# An antibody Fv against the transcriptional regulator YwnA

The binder covered a surface of the HTH-type transcriptional regulator YwnA formed mainly by two helix ends and the loops following them, one near each terminus. Nothing here comes from a binding experiment: structures and outcomes alike were computed.

Target sequence: MDTKFAQAIHALVYISETTEIASSQALAKSVGTNPSHIRKITSMLKQAALIESSQGKAGFTLVKPKESITLAEIYQAVHPDKYLFNLHQTPHPQCPIGKRISLVLKPTFDQFKQDLANSLGTKTLSQLIDDLYYSTNNSTL

Starting Fv: VH: QVQLVQSGAEVKKPGASVKVSCKAFGYTFTGYPMHWVRQAPGQGLEWVGWILPKTGNTNYAQKFQGRVTMTRDTSISTAYMELSRLRSDDTAVYYCARGLRRTPYLAIWGQGTMVTVSS VL: DIQMTQSPSSVSASVGDRVTIACRASESILNGRNWYQQRPGKAPQLLIYAISTLHSGVPSRFSGSGSGTDFTLTINSLQPEDFATYYCQQPGLGTSTFGGGTKLEIK

In silico complex, binder last:
């Protein structure tokens, strides 16, 4: 599983909470990634209508309140055409199992995807930000 | 209506302990962090720490580590702050306070509890 | 813990004046910077949170601003009820710190 989801969340938290200009350079520094990668992330978030550019300044702002941004929206923004569980597209195997396995797996995989979407839909950006204020800076896990 | 009601004033000797209570009304006690803030006479506000009533997790200002213990009783929606090995400079009004939502923006304050430490 | 420097420690002003109170945090931090008003004998009351958002019921003559480690409270056209002590607060990650306070007195 790639890190784009976590990086998108980090970028959105920074854009929402920073007291400085939320430029691509500031985001790349905070996230700890190269500028090219952060521009890819911000492009996806902008295309999903989660952030917008500031007029006359380099910087991003949220399009809607942090209370209205779900983790499901953020996930979809950075994985617009991906499925978490892909069915293999094997051509006609000679085995009776191969002929039937996709029909058996699809309902199960569809349920897993729905369960994830439902879970992500119950979490908002504002809830993560609130939890950040009640974190401890203890990295001894 | 949301309200925090604290226990009454205390007079203590140096070396003793004090336990101040804060009872919550009008909201789900376990859903919101509780802060403690003190104010010595004529002085400014000083953050003591917070407790998360749902889990019992706490964090204290460095100055109070080892002397303060924050607890709660969720069955009566009450938070407690205990300060041990009291000194005369612990004389202060002690407030409990709750944030706006779950935030550290302290919108709701108790009436304060005066703790006097004198020989 | 974060250190907070609040200035001035006191201000003498007249009704109708504009007053600005400043705080500086020791570290660059998040957008959770707040202002409180405390009248004598009363608990503090939240005025402004998240740098510039007025709490419910706070008159529009109060405003907040800030960038980096610095943030300010401005009171336009002082009213008699505004003579009180004002505190800034910087919630850190897991902690919190108040400024030393500014007593606003009638001239």
């Amino acid at each position: 599983m790639d890190t784009k989801f976590a990086q998108a969340i980090h970028a959105l938290v920074y854009i929402s909470e920073t007291t400085e200009i939320a430029s691509s350079q500031a985001l790349a520094k905070s996230v700890g990634t190269n500028p090219s990668h952060i521009r890819k992330i911000t492009s996806m978030l902008k295309q999903a209508a989660l952030i917008e550019s500031s007029q006359g300044k380099a910087g991003f702002t949220l399009v809607k309140p942090k209370e209205s941004i779900t983790l499901a929206e953020i996930y979809q923004a950075v994985h617009p055409d991906k499925y978490l569980f892909n069915l293999h597209q094997t051509p006609h195997p000679q085995c009776p199992i191969g002929k039937r396995i996709s029909l058996v797996l699809k309902p199960t995989f569809d349920q897993f995807k729905q369960d994830l979407a439902n879970s992500l839909g119950t979490k908002t950006l504002s809830q993560l930000i609130d939890d950040l204020y009640y974190s401890t800076n203890n990295s001894t896990l | 209506q949301v309200q925090l009601v604290q226990s009454g004033a205390e007079v203590k000797k140096p070396g003793a302990s004090v336990k101040v209570s804060c009872k919550a009304f009008g909201y789900t006690f376990t859903g919101y962090p509780m802060h403690w803030v003190r104010q010595a006479p004529g002085q400014g506000l000083e953050w003591v720490g917070w407790i998360l009533p749902k889990t019992g997790n706490t964090n204290y200002a460095q100055k109070f580590q080892g002397r303060v213990t924050m607890t709660r009783d969720t069955s009566i929606s009450t938070a407690y702050m205990e300060l041990s090995r009291l000194r005369s400079d612990d004389t202060a009004v002690y407030y409990c306070a709750r944030g706006l939502r779950r935030t550290p923006y302290l919108a709701i304050w108790g009436q304060g509890t005066m703790v006097t430490v004198s020989s | 813990d974060i250190q907070m420097t609040q200035s001035p420690s006191s201000v003498s002003a007249s009704v109708g004046d504009r007053v600005t109170i400043a705080c500086r945090a020791s570290e660059s931090i998040l957008n959770g910077r707040n202002w409180y008003q405390q009248r004598p004998g009363k608990a503090p009351q939240l005025l402004i949170y998240a740098i510039s958002t007025l709490h419910s019921g706070v008159p529009s003559r109060f405003s907040g601003s800030g960038s980096g480690t610095d943030f300010t409270l401005t009171i336009n056209s002082l009213q008699p009820e505004d003579f009180a002590t004002y505190y800034c607060q910087q919630p850190g990650l897991g902690t919190s710190t108040f400024g030393g306070g500014t007593k606003l007195e009638i001239k």

Numbering is sequential along each chain, and residues marked VH or VL belong to the binder. Initially, VH P33, H35, W50 and L52 surrounded target Y134, while VL met target L132, Y133, E17 and T19. Each candidate was built from, and compared with, the best design so far, called the parent.

## CDR-H2, CDR-H3 and CDR-L1

The candidate VH N59T/T103I came out behind the starting design in the prediction. VH N59 had rested against target T136, and the backbone of VH T103 had hydrogen-bonded to target Y134. The new complex could not be modelled reliably, so contacts offered no explanation, and neither change could be blamed alone.

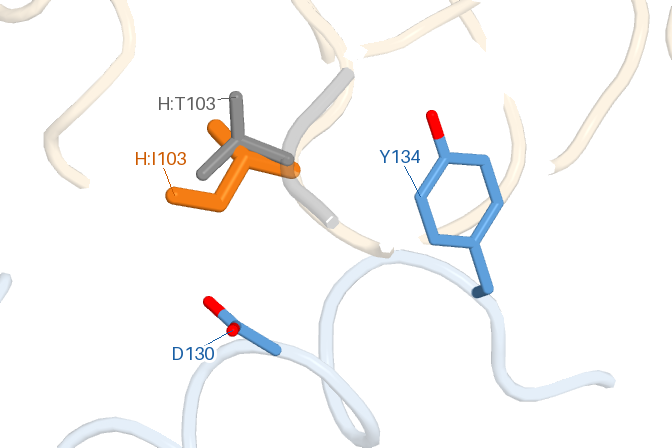
VH T103I near target D130 and Y134, with the old side chain in gray, the new one in orange and target residues in blue. Here and below, any dashes link polar atoms that lie close in one sampled model; the text goes by what most predictions agree on, which may be fewer bonds.

With VH P104V, predicted affinity increased, and this candidate became the parent. Both proline and valine at this CDR-H3 position lay against target Y133 and Y134. Since the partners were unchanged, the gain may have come from freeing the backbone of proline's ring constraint while still covering the tyrosines.

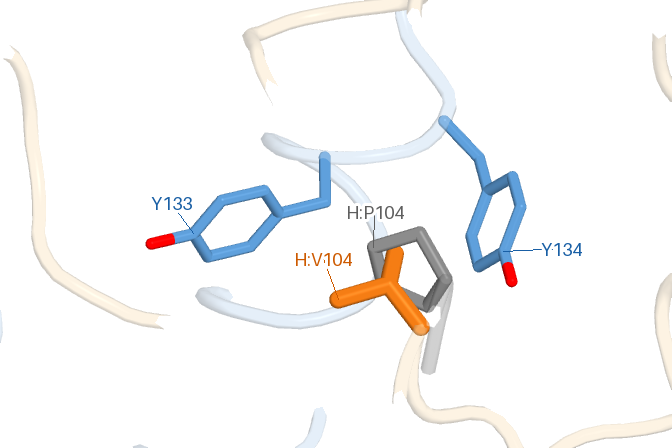
VH P104V beside target Y133 and Y134.

VL N31K, in CDR-L1, was favored by the calculation and carried forward. Lysine kept the main-chain hydrogen bond and packing with target E17 and added contact with target T18. A hydrogen bond to the target S16 backbone disappeared, as did a salt bridge between VH R101 and target E67. A long, positively charged side chain near the acidic E17 plausibly outweighed those losses, although it formed no salt bridge.

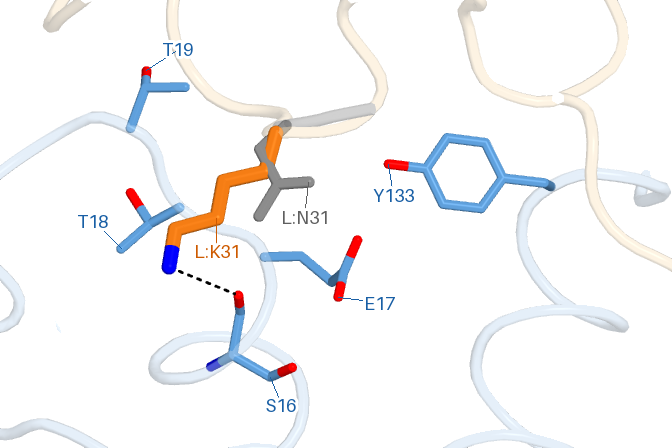
VL N31K among target S16, E17, T18, T19 and Y133.

Combining VH T103I with VL I51N made predicted binding weaker, and the parent stayed. The VH 103 backbone still bonded to target Y134, but VL 51, in CDR-L2, lost its faint contact with target T19. Elsewhere, VL L30 gained contact with target E17, while VH W50 left target T136 and VL S28 lost its backbone hydrogen bond to T19. Either change could have been responsible.

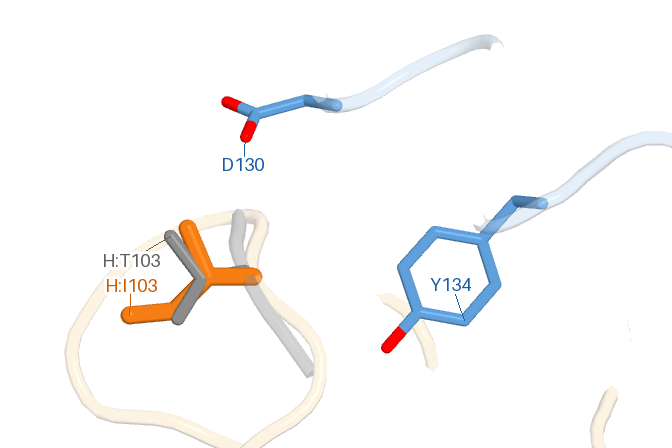
VH T103I with target D130 and Y134.

VL K31I/G92S was strongly disfavored by the calculation and was dropped. In the parent, VL K31 had lain along target E17 and T18, and VL G92, in CDR-L3, had only grazed target Y133. No dependable arrangement emerged for the candidate. Losing lysine's charge may have mattered, but so may losing glycine's flexibility.

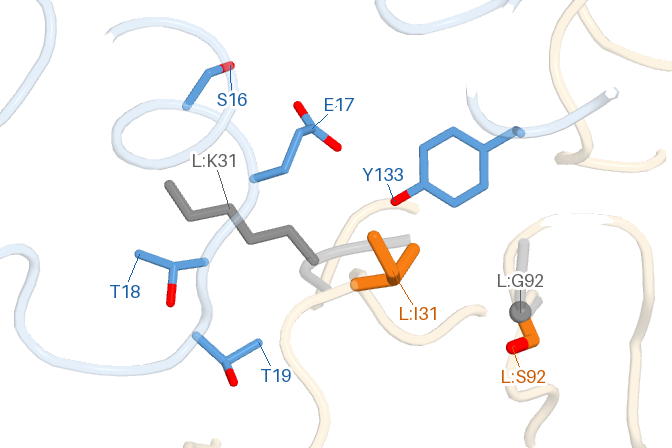
VL K31I/G92S laid onto the parent's pose, with target S16, E17, T18, T19 and Y133.

## Around target L132, Y133 and Y134

Predicted affinity decreased with VL L93K, so leucine was retained. This CDR-L3 leucine had packed against target L132 and Y133, whereas lysine merely brushed target N138. Backbone hydrogen bonds from VL G94 to target Y133 and from VL S28 to target T19 were lost, although VL L30 gained contact with target E17 and L141. The nonpolar patch apparently suited a hydrophobic side chain better than a charged one that prefers water.

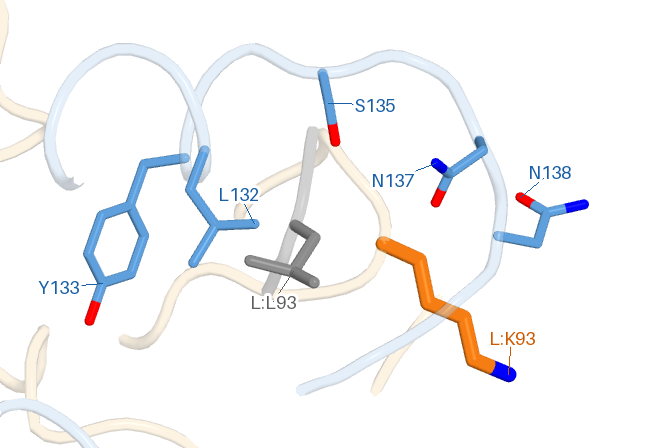
VL L93K near target L132, Y133 and N138.

VH V104Q was predicted to be harmless but no real help, and valine stayed. Glutamine kept the packing against target Y134 and exchanged packing against target Y133 for a hydrogen bond to its backbone. VH R102 also gained contact with target D130. The new interactions seemingly balanced the lost one, suggesting some tolerance for polarity here.

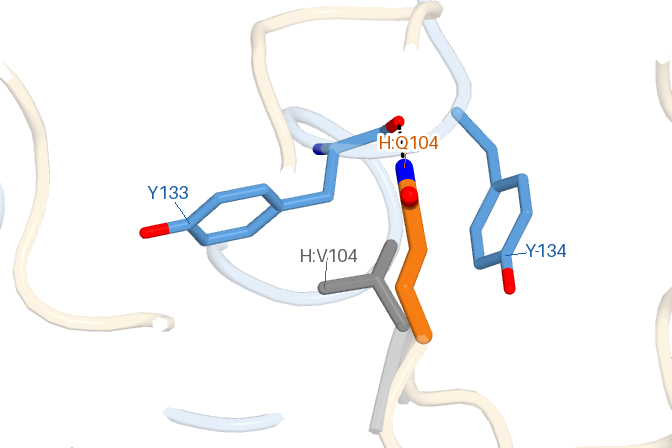
VH V104Q beside target Y133 and Y134.

VH P33L/H35Y, in CDR-H1, came out far behind in the prediction and was set aside. Both original residues had pressed against target Y134, and the histidine had also hydrogen-bonded to it. The candidate could not be placed on the target with confidence. Larger side chains may have crowded the tyrosine's pocket, but their separate effects remained unknown.

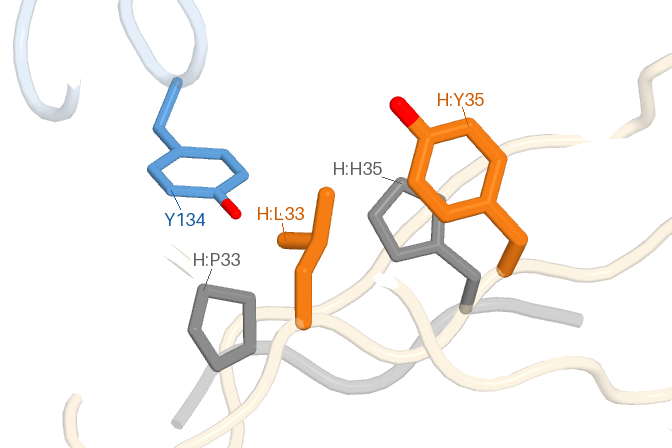
VH P33L/H35Y around target Y134.

For VH W50M/V104M, predicted binding was weaker, leaving the parent in place. Methionine at VH 104 touched both target tyrosines, as valine had. At VH 50, in CDR-H2, methionine still met target Y134 but no longer reached target T136. A flexible chain may have been a poor substitute for tryptophan's broad ring, though that change was never tested alone.

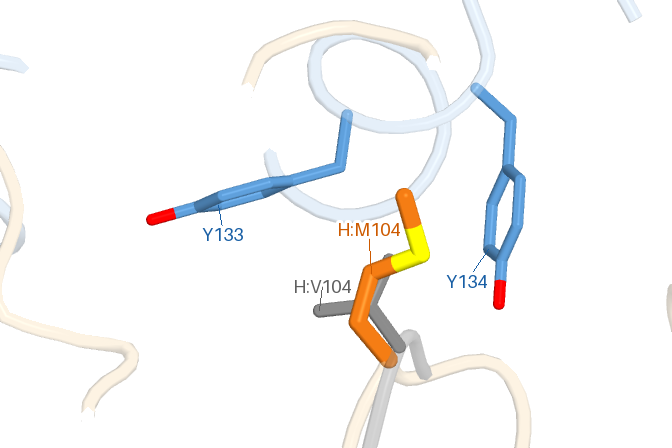
VH V104M beside target Y133 and Y134.

## CDR-L1 and CDR-L3

VL I29R/G92E was predicted to be helpful, and both changes entered the parent. VL I29 had only skimmed target E17, T18 and T19. Arginine formed a salt bridge with target E20, and its backbone hydrogen-bonded to T18 and T19, while neighboring VL L30 settled against E17. VL E92, like the glycine before it, scarcely reached target Y133. The contacts suggested charge pairing with the acidic loop as an explanation, but no candidate separated the two changes.

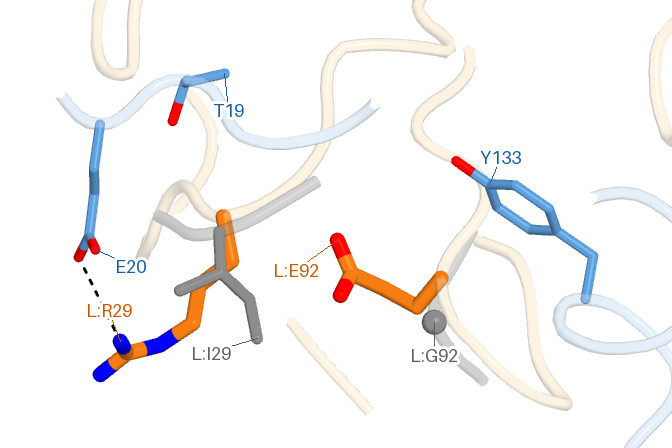
VL I29R/G92E with target T19, E20 and Y133.

With VL G94W, predicted affinity decreased sharply, and glycine was kept. It had formed a main-chain hydrogen bond with the backbone of target Y133, and the tryptophan candidate gave no trustworthy complex. Glycine permits close approach and unusual backbone angles, and a bulky ring probably interfered with one or both.

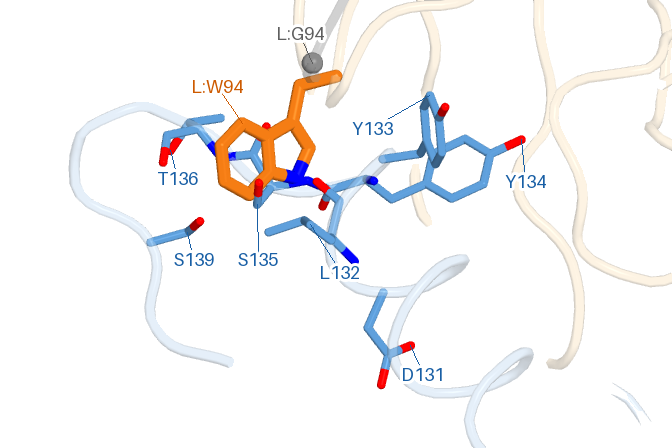
VL G94W laid onto the parent's pose, near target L132, Y133, Y134 and S135.

VL G32A/P91V came out ahead in the prediction and became the parent. Alanine at VL 32 packed against target Y133, which glycine had hardly reached, and valine at VL 91 preserved proline's contact with that tyrosine. Small nonpolar groups may have fitted more snugly around the ring, although the gain could be assigned only to the pair.

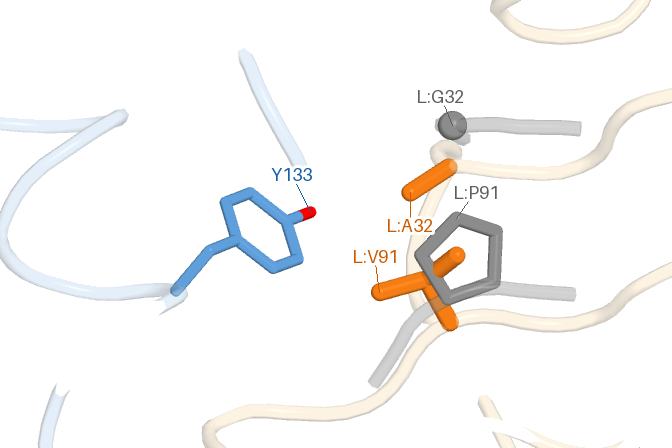
VL G32A/P91V around target Y133.

VL K31N/A32T was predicted to be very harmful and was not adopted. Asparagine kept the hydrogen bonds to target S16 and E17 and traded packing against target T18 for a bond to its backbone. Threonine stayed against target Y133 and added a hydrogen bond to it, while VL R29 lost one to target T19.

These contacts did not readily explain so large a drop. Asparagine had already trailed lysine at VL 31, and threonine may have been too bulky or polar at VL 32. New hydrogen bonds do not always repay the cost of removing polar groups from water.

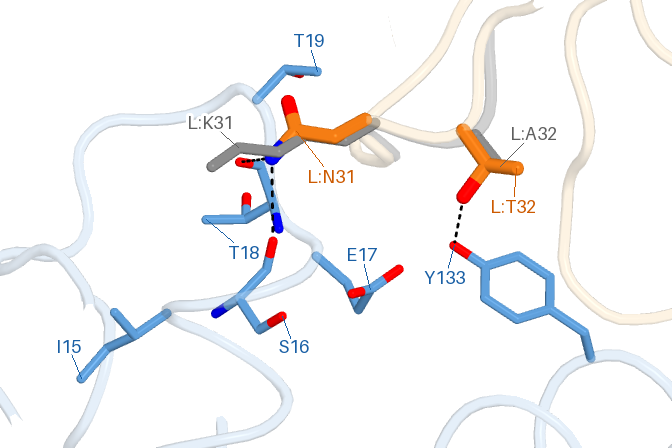
VL K31N/A32T among target S16, E17, T18, T19 and Y133.

## CDR-H3 beside target D130 and Y134

On its own, VH T103I was disfavored by the calculation, and threonine remained. The backbone hydrogen bond to target Y134 gave way to packing against target D130, plausibly a poor exchange because it set a nonpolar group beside a carboxylate. Every candidate carrying this change had fallen behind in the prediction, but one had kept the hydrogen bond, so its loss could not explain them all.

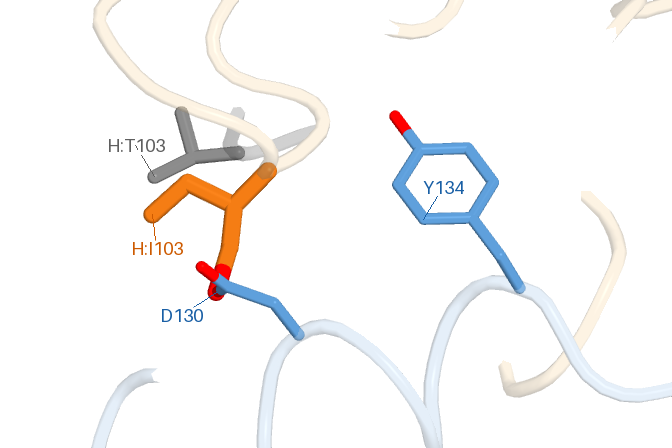
VH T103I next to target D130 and Y134.

## The whole interface

The best design overall carried VH P104V and VL I29R/N31K/G32A/P91V/G92E. Its predicted binding was far stronger than that of the starting Fv, and its interface was modelled with moderate confidence.

Final Fv: VH: QVQLVQSGAEVKKPGASVKVSCKAFGYTFTGYPMHWVRQAPGQGLEWVGWILPKTGNTNYAQKFQGRVTMTRDTSISTAYMELSRLRSDDTAVYYCARGLRRTVYLAIWGQGTMVTVSS VL: DIQMTQSPSSVSASVGDRVTIACRASESRLKARNWYQQRPGKAPQLLIYAISTLHSGVPSRFSGSGSGTDFTLTINSLQPEDFATYYCQQVELGTSTFGGGTKLEIK

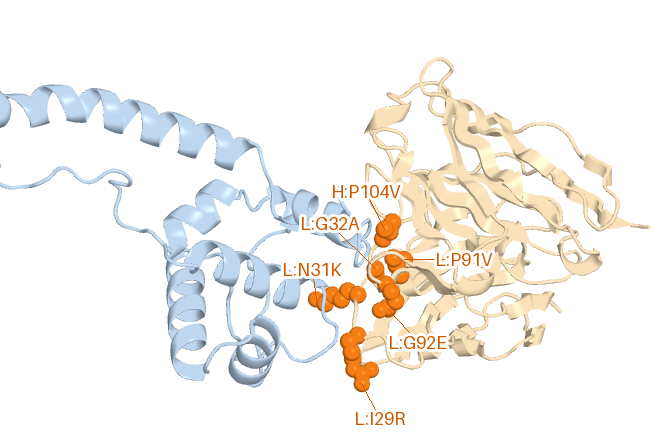
The final complex, with the target in pale blue, the binder in pale orange and side chains that differ from the start as orange spheres.

The predictions favored a binder that enclosed target Y133 and Y134 while following the backbone from target S16 to E20. Around Y134, they favored keeping compact VH P33, hydrogen-bonding VH H35, aromatic VH W50 and small, polar VH T103, with valine or glutamine at VH 104. Around L132 and Y133, they favored nonpolar VL A32, V91 and L93, with VL G94 supplying a backbone hydrogen bond. Along the stretch bearing target E17 and E20, they favored long, positive side chains, VL R29 and K31.

The single changes to avoid were lysine at VL 93, tryptophan at VL 94 and isoleucine at VH 103. Paired changes gave less specific evidence, but argued against enlarging VH 33 and 35 together, placing methionine at both VH 50 and 104, or giving up VL K31 while adding a hydroxyl side chain near target Y133.